Designing a minibinder for a Streptomycetaceae DUF98 protein

The starting design is a 68-residue minibinder that lays a strand alongside a strand of its target, a DUF98 domain-containing protein from Streptomycetaceae.

Target sequence: MPQVSVDAGVTRMLLCSDGSTTILLEALLDCPLAVLVASQQDVPVEELPERAVSALGLSPGDPVVERKSTLVAPDGAPASMNLVVFAAPPSGWSGSASDTAPLGKRLHEASTRQHREVLSYGVTEWPGDEAGDEPDDEAGRPCAYKESVIACDDGVRLYVLEKFHPDHVRLPADAGLLTATGRDAV

Starting binder: SKYVKQKALRIAQEKTFSKYDYPRARIKVDGKKYVVYFSIEKNGKALVTVFDSNGKLAEQFEAQVKLR

Computed backbone of the complex, before any changes:
């Protein structure tokens, strides 16, 4: 049996956790993270990931918001890229695209109780950049991801997909170890 | 510098942003590297945020972008 490295153990703790991902990332990186909202818009249910639809029990014609954001370190580097889907905004959140507060910190400030259910985690590909002056040498890099549902006391449910930058959330040399425990393989 | 803003604005004006899920670009001006983030509302109004290679905010401005 291979020994689990400290890095692999830390990554597994992050991926398995039912707690605030932002708080865990800030602790891991020992720095504050800021939210940059990439977009927030109403979308047809048909354009959502199938798992978001099934996890939230959505039907065609339901009004749904898709919010995409990046958690950015003080040096401007992305720590994670995140997708949140919800039909109704959580208490204390305006529901507006201009609301740039991190979801977990907003819920904590409002003292809203929440329960996070981790649906899956594993390895995916890091998203690419827009064309600029530099080659996009980061697109397609393997990175850890986590899929969750957050259920709030007020009845609001949110689907959350988080992709973590591989320089900050290290994959083990055999990335199958993240999914090869057998219990979370999809 | 004025060239950093000009280059970031050109990207905002020329690109159609439905192509990338998390719009970000890397640019180079006078040998210095910058990263550009775009925060886009559904009406195409965007806040463009530019960091230098040390993470210092270099430029921030509003622009109209094209959406698919």
């Amino acid at each position: 049996m291979p020994q689990v490295s400290v890095d692999a153990g830390v990554t597994r703790m992050l991926l398995c956790s039912d707690g605030s991902t932002t708080i865990l990332l800030e602790a891991l990186l020992d720095c504050p993270l800021a939210v940059l909202v990439a977009s927030q818009q109403d979308v047809p249910v048909e354009e959502l990931p199938e798992r978001a639809v099934s996890a939230l029990g959505l039907s065609p014609g339901d009004p749904v918001v898709e919010r995409k954001s990046t958690l950015v370190a003080p040096d401007g580097a992305p720590a994670s890229m995140n997708l949140v889907v919800f039909a109704a905004p959580p208490s204390g959140w305006s529901g507006s695209a201009s609301d740039t507060a991190p979801l977990g910190k907003r819920l904590h400030e409002a003292s809203t109780r929440q329960h996070r259910e981790v649906l899956s985690y594993g390895v995916t590909e890091w998203p690419g950049d827009e064309a600029g002056d530099e080659p996009d040498d980061e697109a397609g890099r393997p990175c850890a991801y986590k899929e969750s549902v957050i259920a709030c006391d007020d009845g609001v449910r949110l689907y959350v997909l988080e992709k973590f930058h591989p320089d900050h959330v290290r994959l083990p040399a055999d990335a199958g170890l993240l999914t090869a425990t057998g219990r979370d393989a999809v | 510098s004025k060239y950093v803003k000009q280059k970031a604005l050109r990207i905002a004006q020329e690109k159609t942003f439905s192509k990338y899920d998390y719009p970000r670009a890397r640019i180079k001006v006078d040998g210095k590297k910058y990263v550009v983030y775009f925060s886009i509302e559904k009406n195409g109004k965007a806040l463009v945020t530019v960091f230098d290679s040390n993470g210092k905010l270099a430029e921030q401005f509003e622009a109209q972008v094209k959406l698919r």

Binder Ser39 and Ile40 hydrogen-bond to the backbone of target Val37 and Ala38. Binder Tyr22 lies against target Lys68, Met81 and Pro127, while Tyr37 and Phe51 cover target Leu36. Binder Arg24 and Arg26 face an acidic target loop, Asp129 to Glu138.

All structures and binding changes here are computed predictions, not observations. Each design mutates the parent sequence, the best so far, and is compared with it.

Is Pro23His a gain or a loss for binding? A loss, by prediction. The binder's loop proline touches target Glu130, and may help by stiffening that loop. With histidine, no reliable binding arrangement emerges, so the contacts cannot settle the cause. Proline stays.

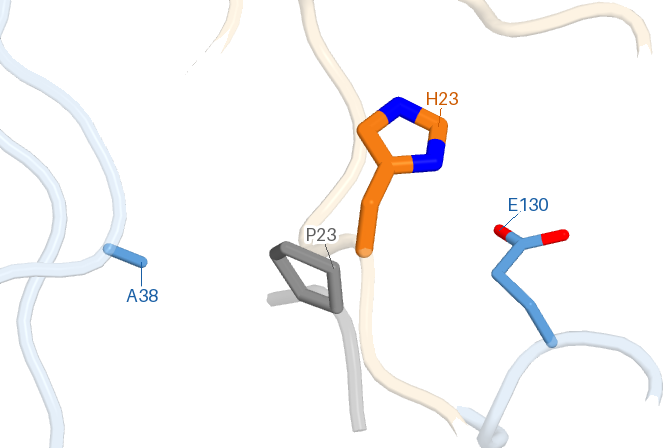
Pro23His near target Ala38 and Glu130, with the old side chain gray, the new one orange and target residues blue. The close-ups each come from a single predicted structure, whose polar contacts are dashed; the description keeps to bonds found in a majority of the models.

Should we expect Arg26Lys to boost binding? Yes, a large boost is predicted. Arginine, on the binder's first strand, forms salt bridges with target Asp129, Asp136 and Asp137. Lysine gives these up for a backbone hydrogen bond to Glu130, while binder Ile11, Lys15 and Tyr20 gain contact with target Ala131. The acidic loop may settle differently, repaying the lost bridges. This becomes the parent sequence.

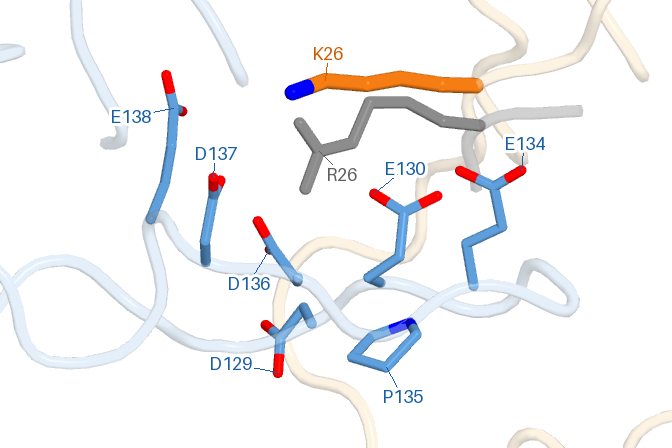
Arg26Lys beside target Asp129, Glu130 and Glu134 to Glu138.

What happens when the binder carries Tyr20His and Tyr22Ile? Predicted binding deteriorates sharply. In the parent sequence, these loop tyrosines cover much of the target: Tyr20 meets Asp129 to Ala131, and Tyr22 lies against Met81 and hydrogen-bonds to the Asn82 backbone. The variant cannot be placed dependably, and neither mutation can be blamed alone. Both are dropped.

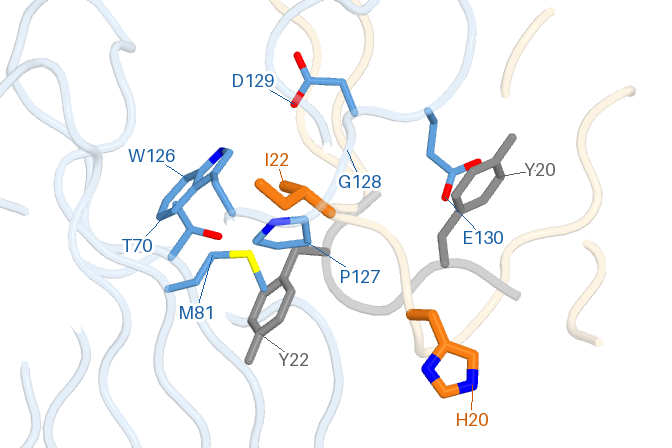
Tyr20His and Tyr22Ile near target Thr70, Met81 and Trp126 to Glu130.

Does Gly55Phe count as a gain or a loss? Seemingly neither, as computed binding hardly moves. This binder loop position keeps its backbone hydrogen bond to target Pro74, and the new ring touches Ala34 and Val72 to Gly76. Extra contact evidently need not pay, and glycine stays.

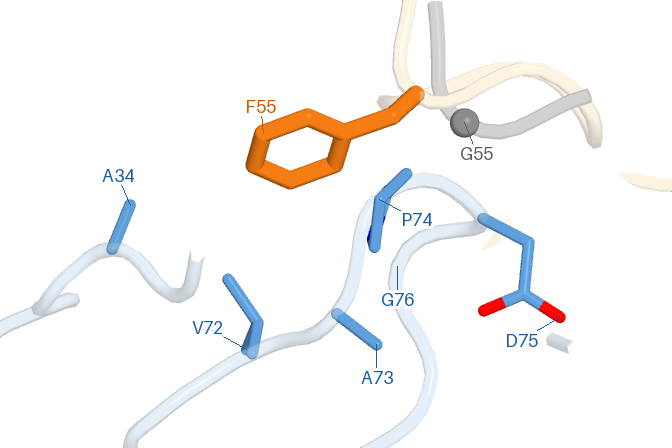
Gly55Phe with target Ala34 and Val72 to Gly76.

Is Glu41Met likely to strengthen binding? Yes, an improvement is predicted. Neither side chain, on the binder's second strand, touches the target steadily. Binder Tyr37 gains contact with target Gly76 and Phe51 with Asp75, while Ile11 and Tyr20 leave Ala131. Removing a negative charge may help against this acidic target, but the contacts give no clear explanation. Met41 joins the parent sequence.

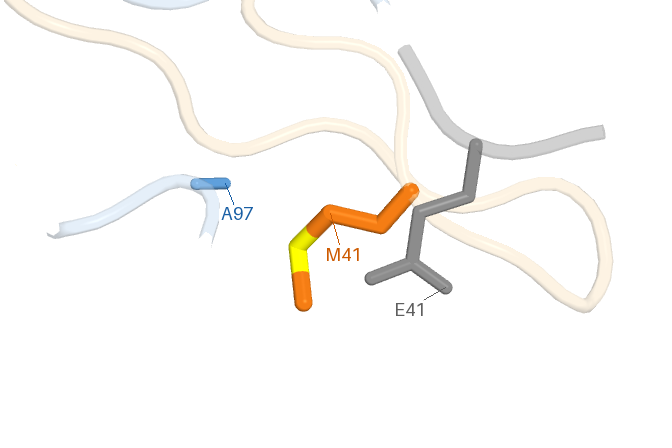
Glu41Met with target Ala97.

How does binding respond to Lys26Arg together with Val50Ile? It improves in the prediction. Where lysine makes a backbone hydrogen bond with target Asp133, arginine forms salt bridges with Glu130 and Asp137. Binder Ile11 and Tyr20 return to target Ala131. Position 50, on the binder's third strand, makes no lasting target contact either way. Arginine fared worse than lysine earlier, so it cannot simply take the credit. Both mutations are carried forward.

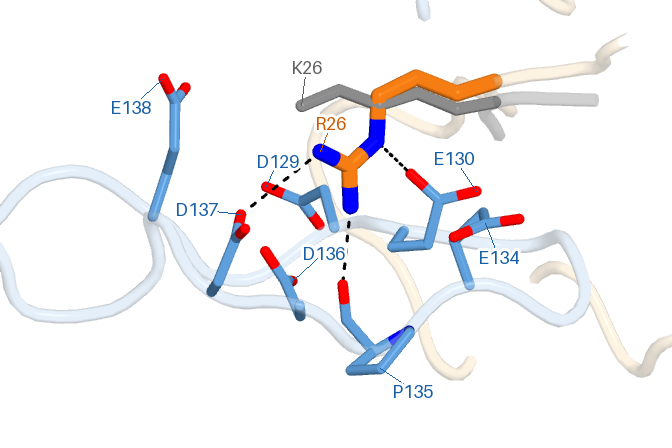
Lys26Arg beside target Asp129, Glu130 and Glu134 to Glu138.

Would you call Phe51Tyr a gain or a loss? The computed answer is a loss. On the binder's third strand, either ring touches target Leu36, Val72, Asp75 and Gly76, though binder Arg26 now loses Glu134. These contacts explain little; perhaps a hydroxyl is unwelcome on this partly greasy patch. Phenylalanine stays.

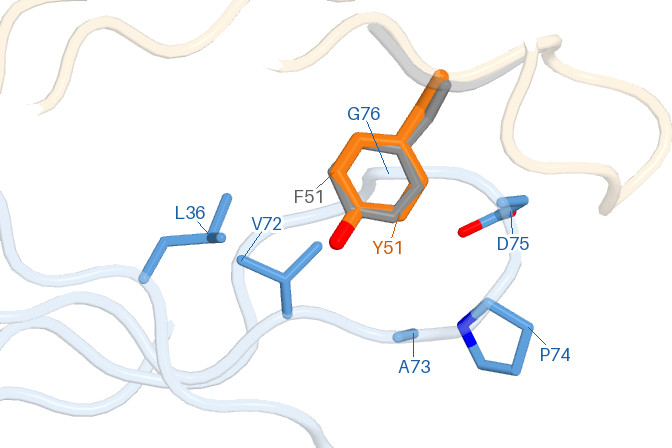
Phe51Tyr against target Leu36 and Val72 to Gly76.

Should Arg26Phe boost binding? No, expect a decline. The ring rests against target Glu134 and Asp136 but loses arginine's salt bridges and hydrogen bonds. Binder Arg24 picks up a bridge to Asp136, apparently too little to compensate. The acidic loop probably prefers a positive neighbor, and arginine is retained.

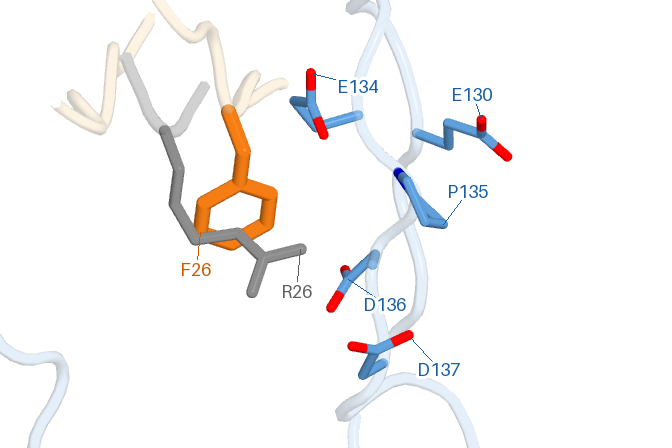
Arg26Phe near target Glu130 and Glu134 to Asp137.

What becomes of binding with Tyr22Asp and Phe38Leu? It falls steeply in the prediction. Aspartate touches only target Gly128, abandoning the tyrosine's broad footprint, and the binder shifts position. Binder residue 38, on the second strand, only grazes target Val37 and Ala38 either way. Losing the tyrosine is the likelier cause, though this pair cannot prove it. Neither mutation is kept.

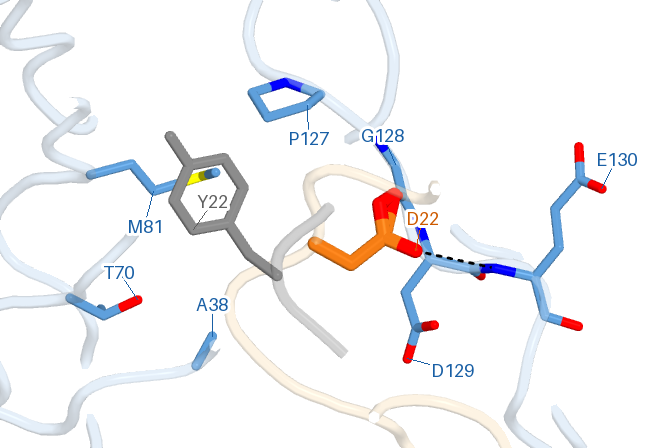
Tyr22Asp near target Thr70, Met81 and Pro127 to Glu130.

Do Ile11Val and Asp21Asn amount to a gain or a loss? They are predicted to be a wash. In the binder's helix, the shorter valine keeps target Ala131 but loses Gly132. In the loop, asparagine trades a salt bridge with target Lys68 for a hydrogen bond and removes a like charge near Asp129. These effects may cancel, and the parent sequence stands.

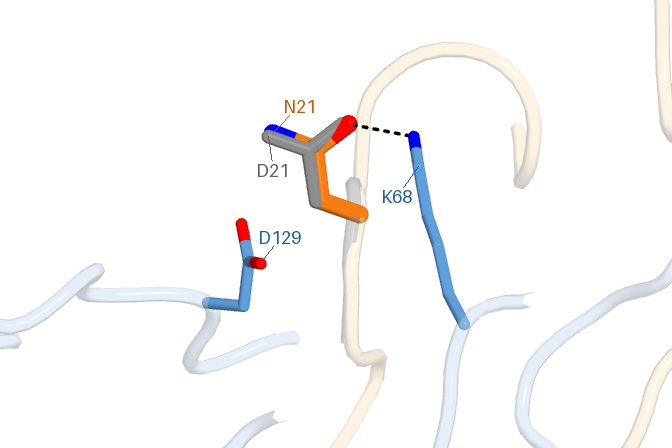
Asp21Asn with target Lys68 and Asp129.

Can we expect a boost from Val35Ala? No, expect little change. Valine, on the binder's second strand, only brushes target Asp75 and Gly76, and alanine rests against Gly76. This peripheral spot seems to need little bulk. The mutation is not adopted.

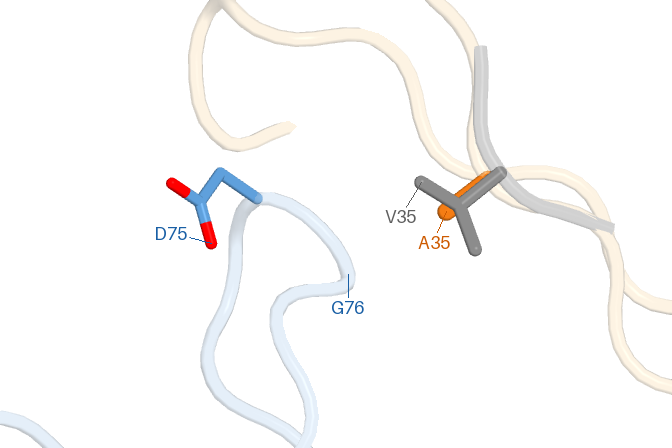
Val35Ala beside target Asp75 and Gly76.

What does Thr49Ala do to binding? Predicted binding deteriorates. Threonine, on the binder's third strand, touches target Leu36, and alanine does not. Binder Tyr37 also loses target Gly76, and Phe51 loses Val72 and Asp75, suggesting that the branched threonine supports the whole cluster. It stays.

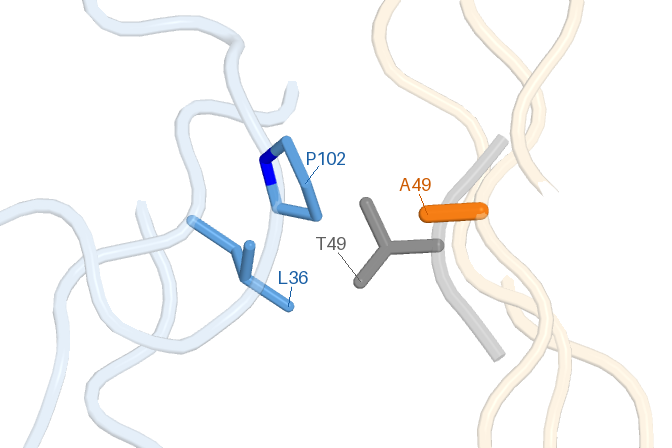
Thr49Ala with target Leu36 and Pro102.

Is Phe51Met a gain or a loss? Neither, by prediction. Methionine keeps only target Val72 from the ring's contacts, while binder Arg24 gains target Pro78 and Gly55 hydrogen-bonds to Pro74. Taken with the tyrosine result, this suggests that being nonpolar matters more here than having a ring. The parent sequence is unchanged.

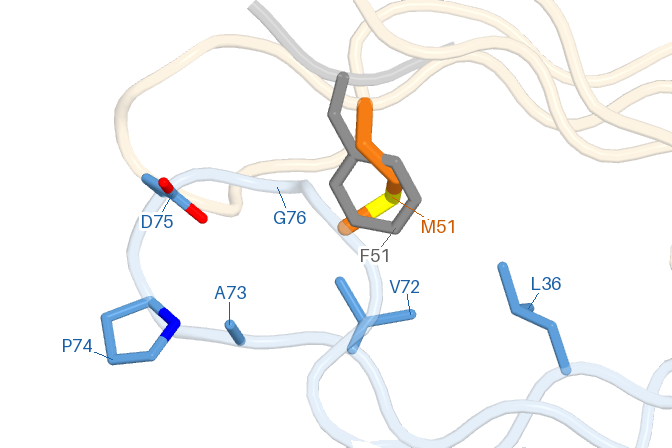
Phe51Met near target Leu36 and Val72 to Gly76.

Should we expect Tyr22His to help? No, a large decline is predicted. Histidine still touches target Lys68, Ser69 and Met81, and hydrogen-bonds to Ser69 and Thr70, but loses Asn82, Pro127 and Asp129. Tyrosine's length and hydroxyl probably let it span this site as a shorter side chain cannot. Tyrosine stays.

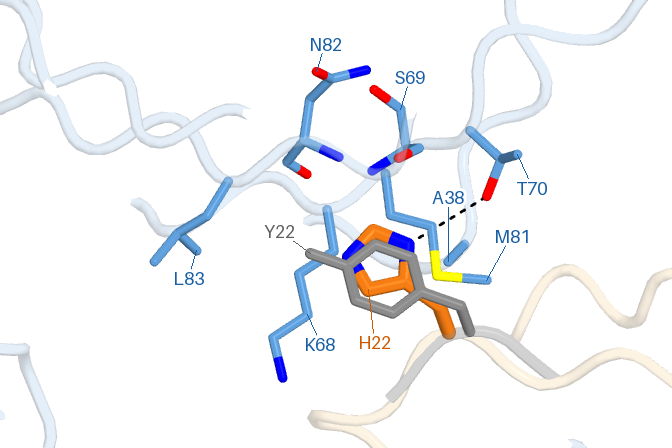
Tyr22His with target Lys68 to Thr70 and Met81 to Leu83.

What happens when the binder carries Ser39Ala? Computed binding weakens greatly. Serine, on the second strand, hydrogen-bonds to the target's Val37 backbone, whereas alanine lacks the hydroxyl and merely skims the surface. Binder Thr49 also loses target Leu36, and Phe51 loses Val72, so that bond may hold the strands in position. Serine stays.

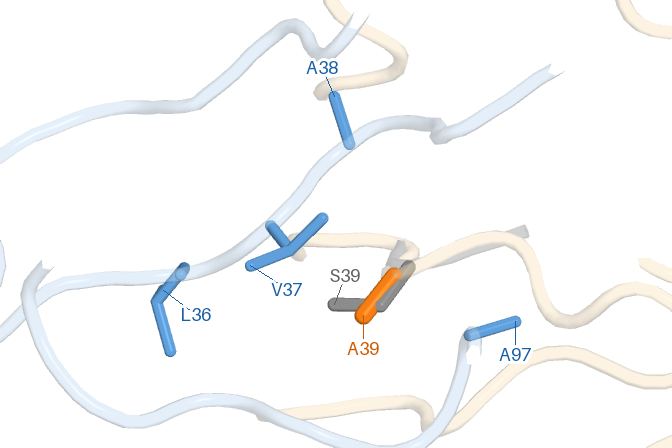
Ser39Ala beside target Leu36 to Ala38.

The best design overall differs from the start only by Glu41Met and Val50Ile, since position 26 has returned to arginine. Its modelled interface is confident and its predicted binding far better, although neither new side chain touches the target steadily.

Final binder: SKYVKQKALRIAQEKTFSKYDYPRARIKVDGKKYVVYFSIMKNGKALVTIFDSNGKLAEQFEAQVKLR

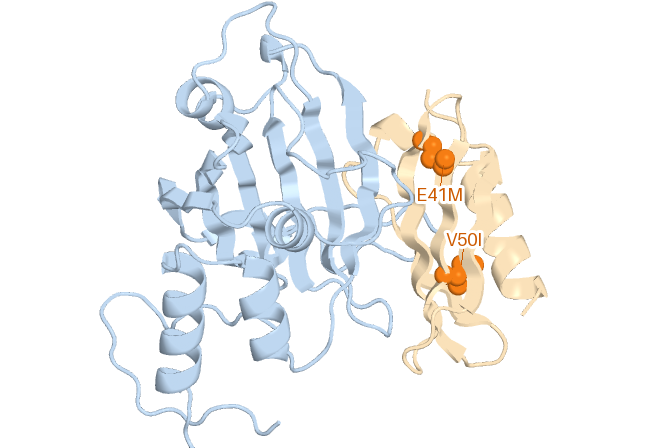
The final complex, with the target pale blue, the binder pale orange and the side chains of Glu41Met and Val50Ile as orange spheres.

For this target, the predictions favor a binder anchored by Tyr22, reaching the Asn82 backbone, and Ser39, bonding to the Val37 backbone. Around target Leu36 and Val72, they favor Thr49 and a nonpolar phenylalanine or methionine at 51, alongside the untested Tyr37. Facing the acidic loop, they favor Pro23 and a positive residue at 26, with the choice of lysine or arginine possibly depending on context. Methionine is preferred to glutamate at 41. They discourage replacing Tyr22 or Pro23, trimming 39 or 49 to alanine, and placing phenylalanine at 26 or tyrosine at 51.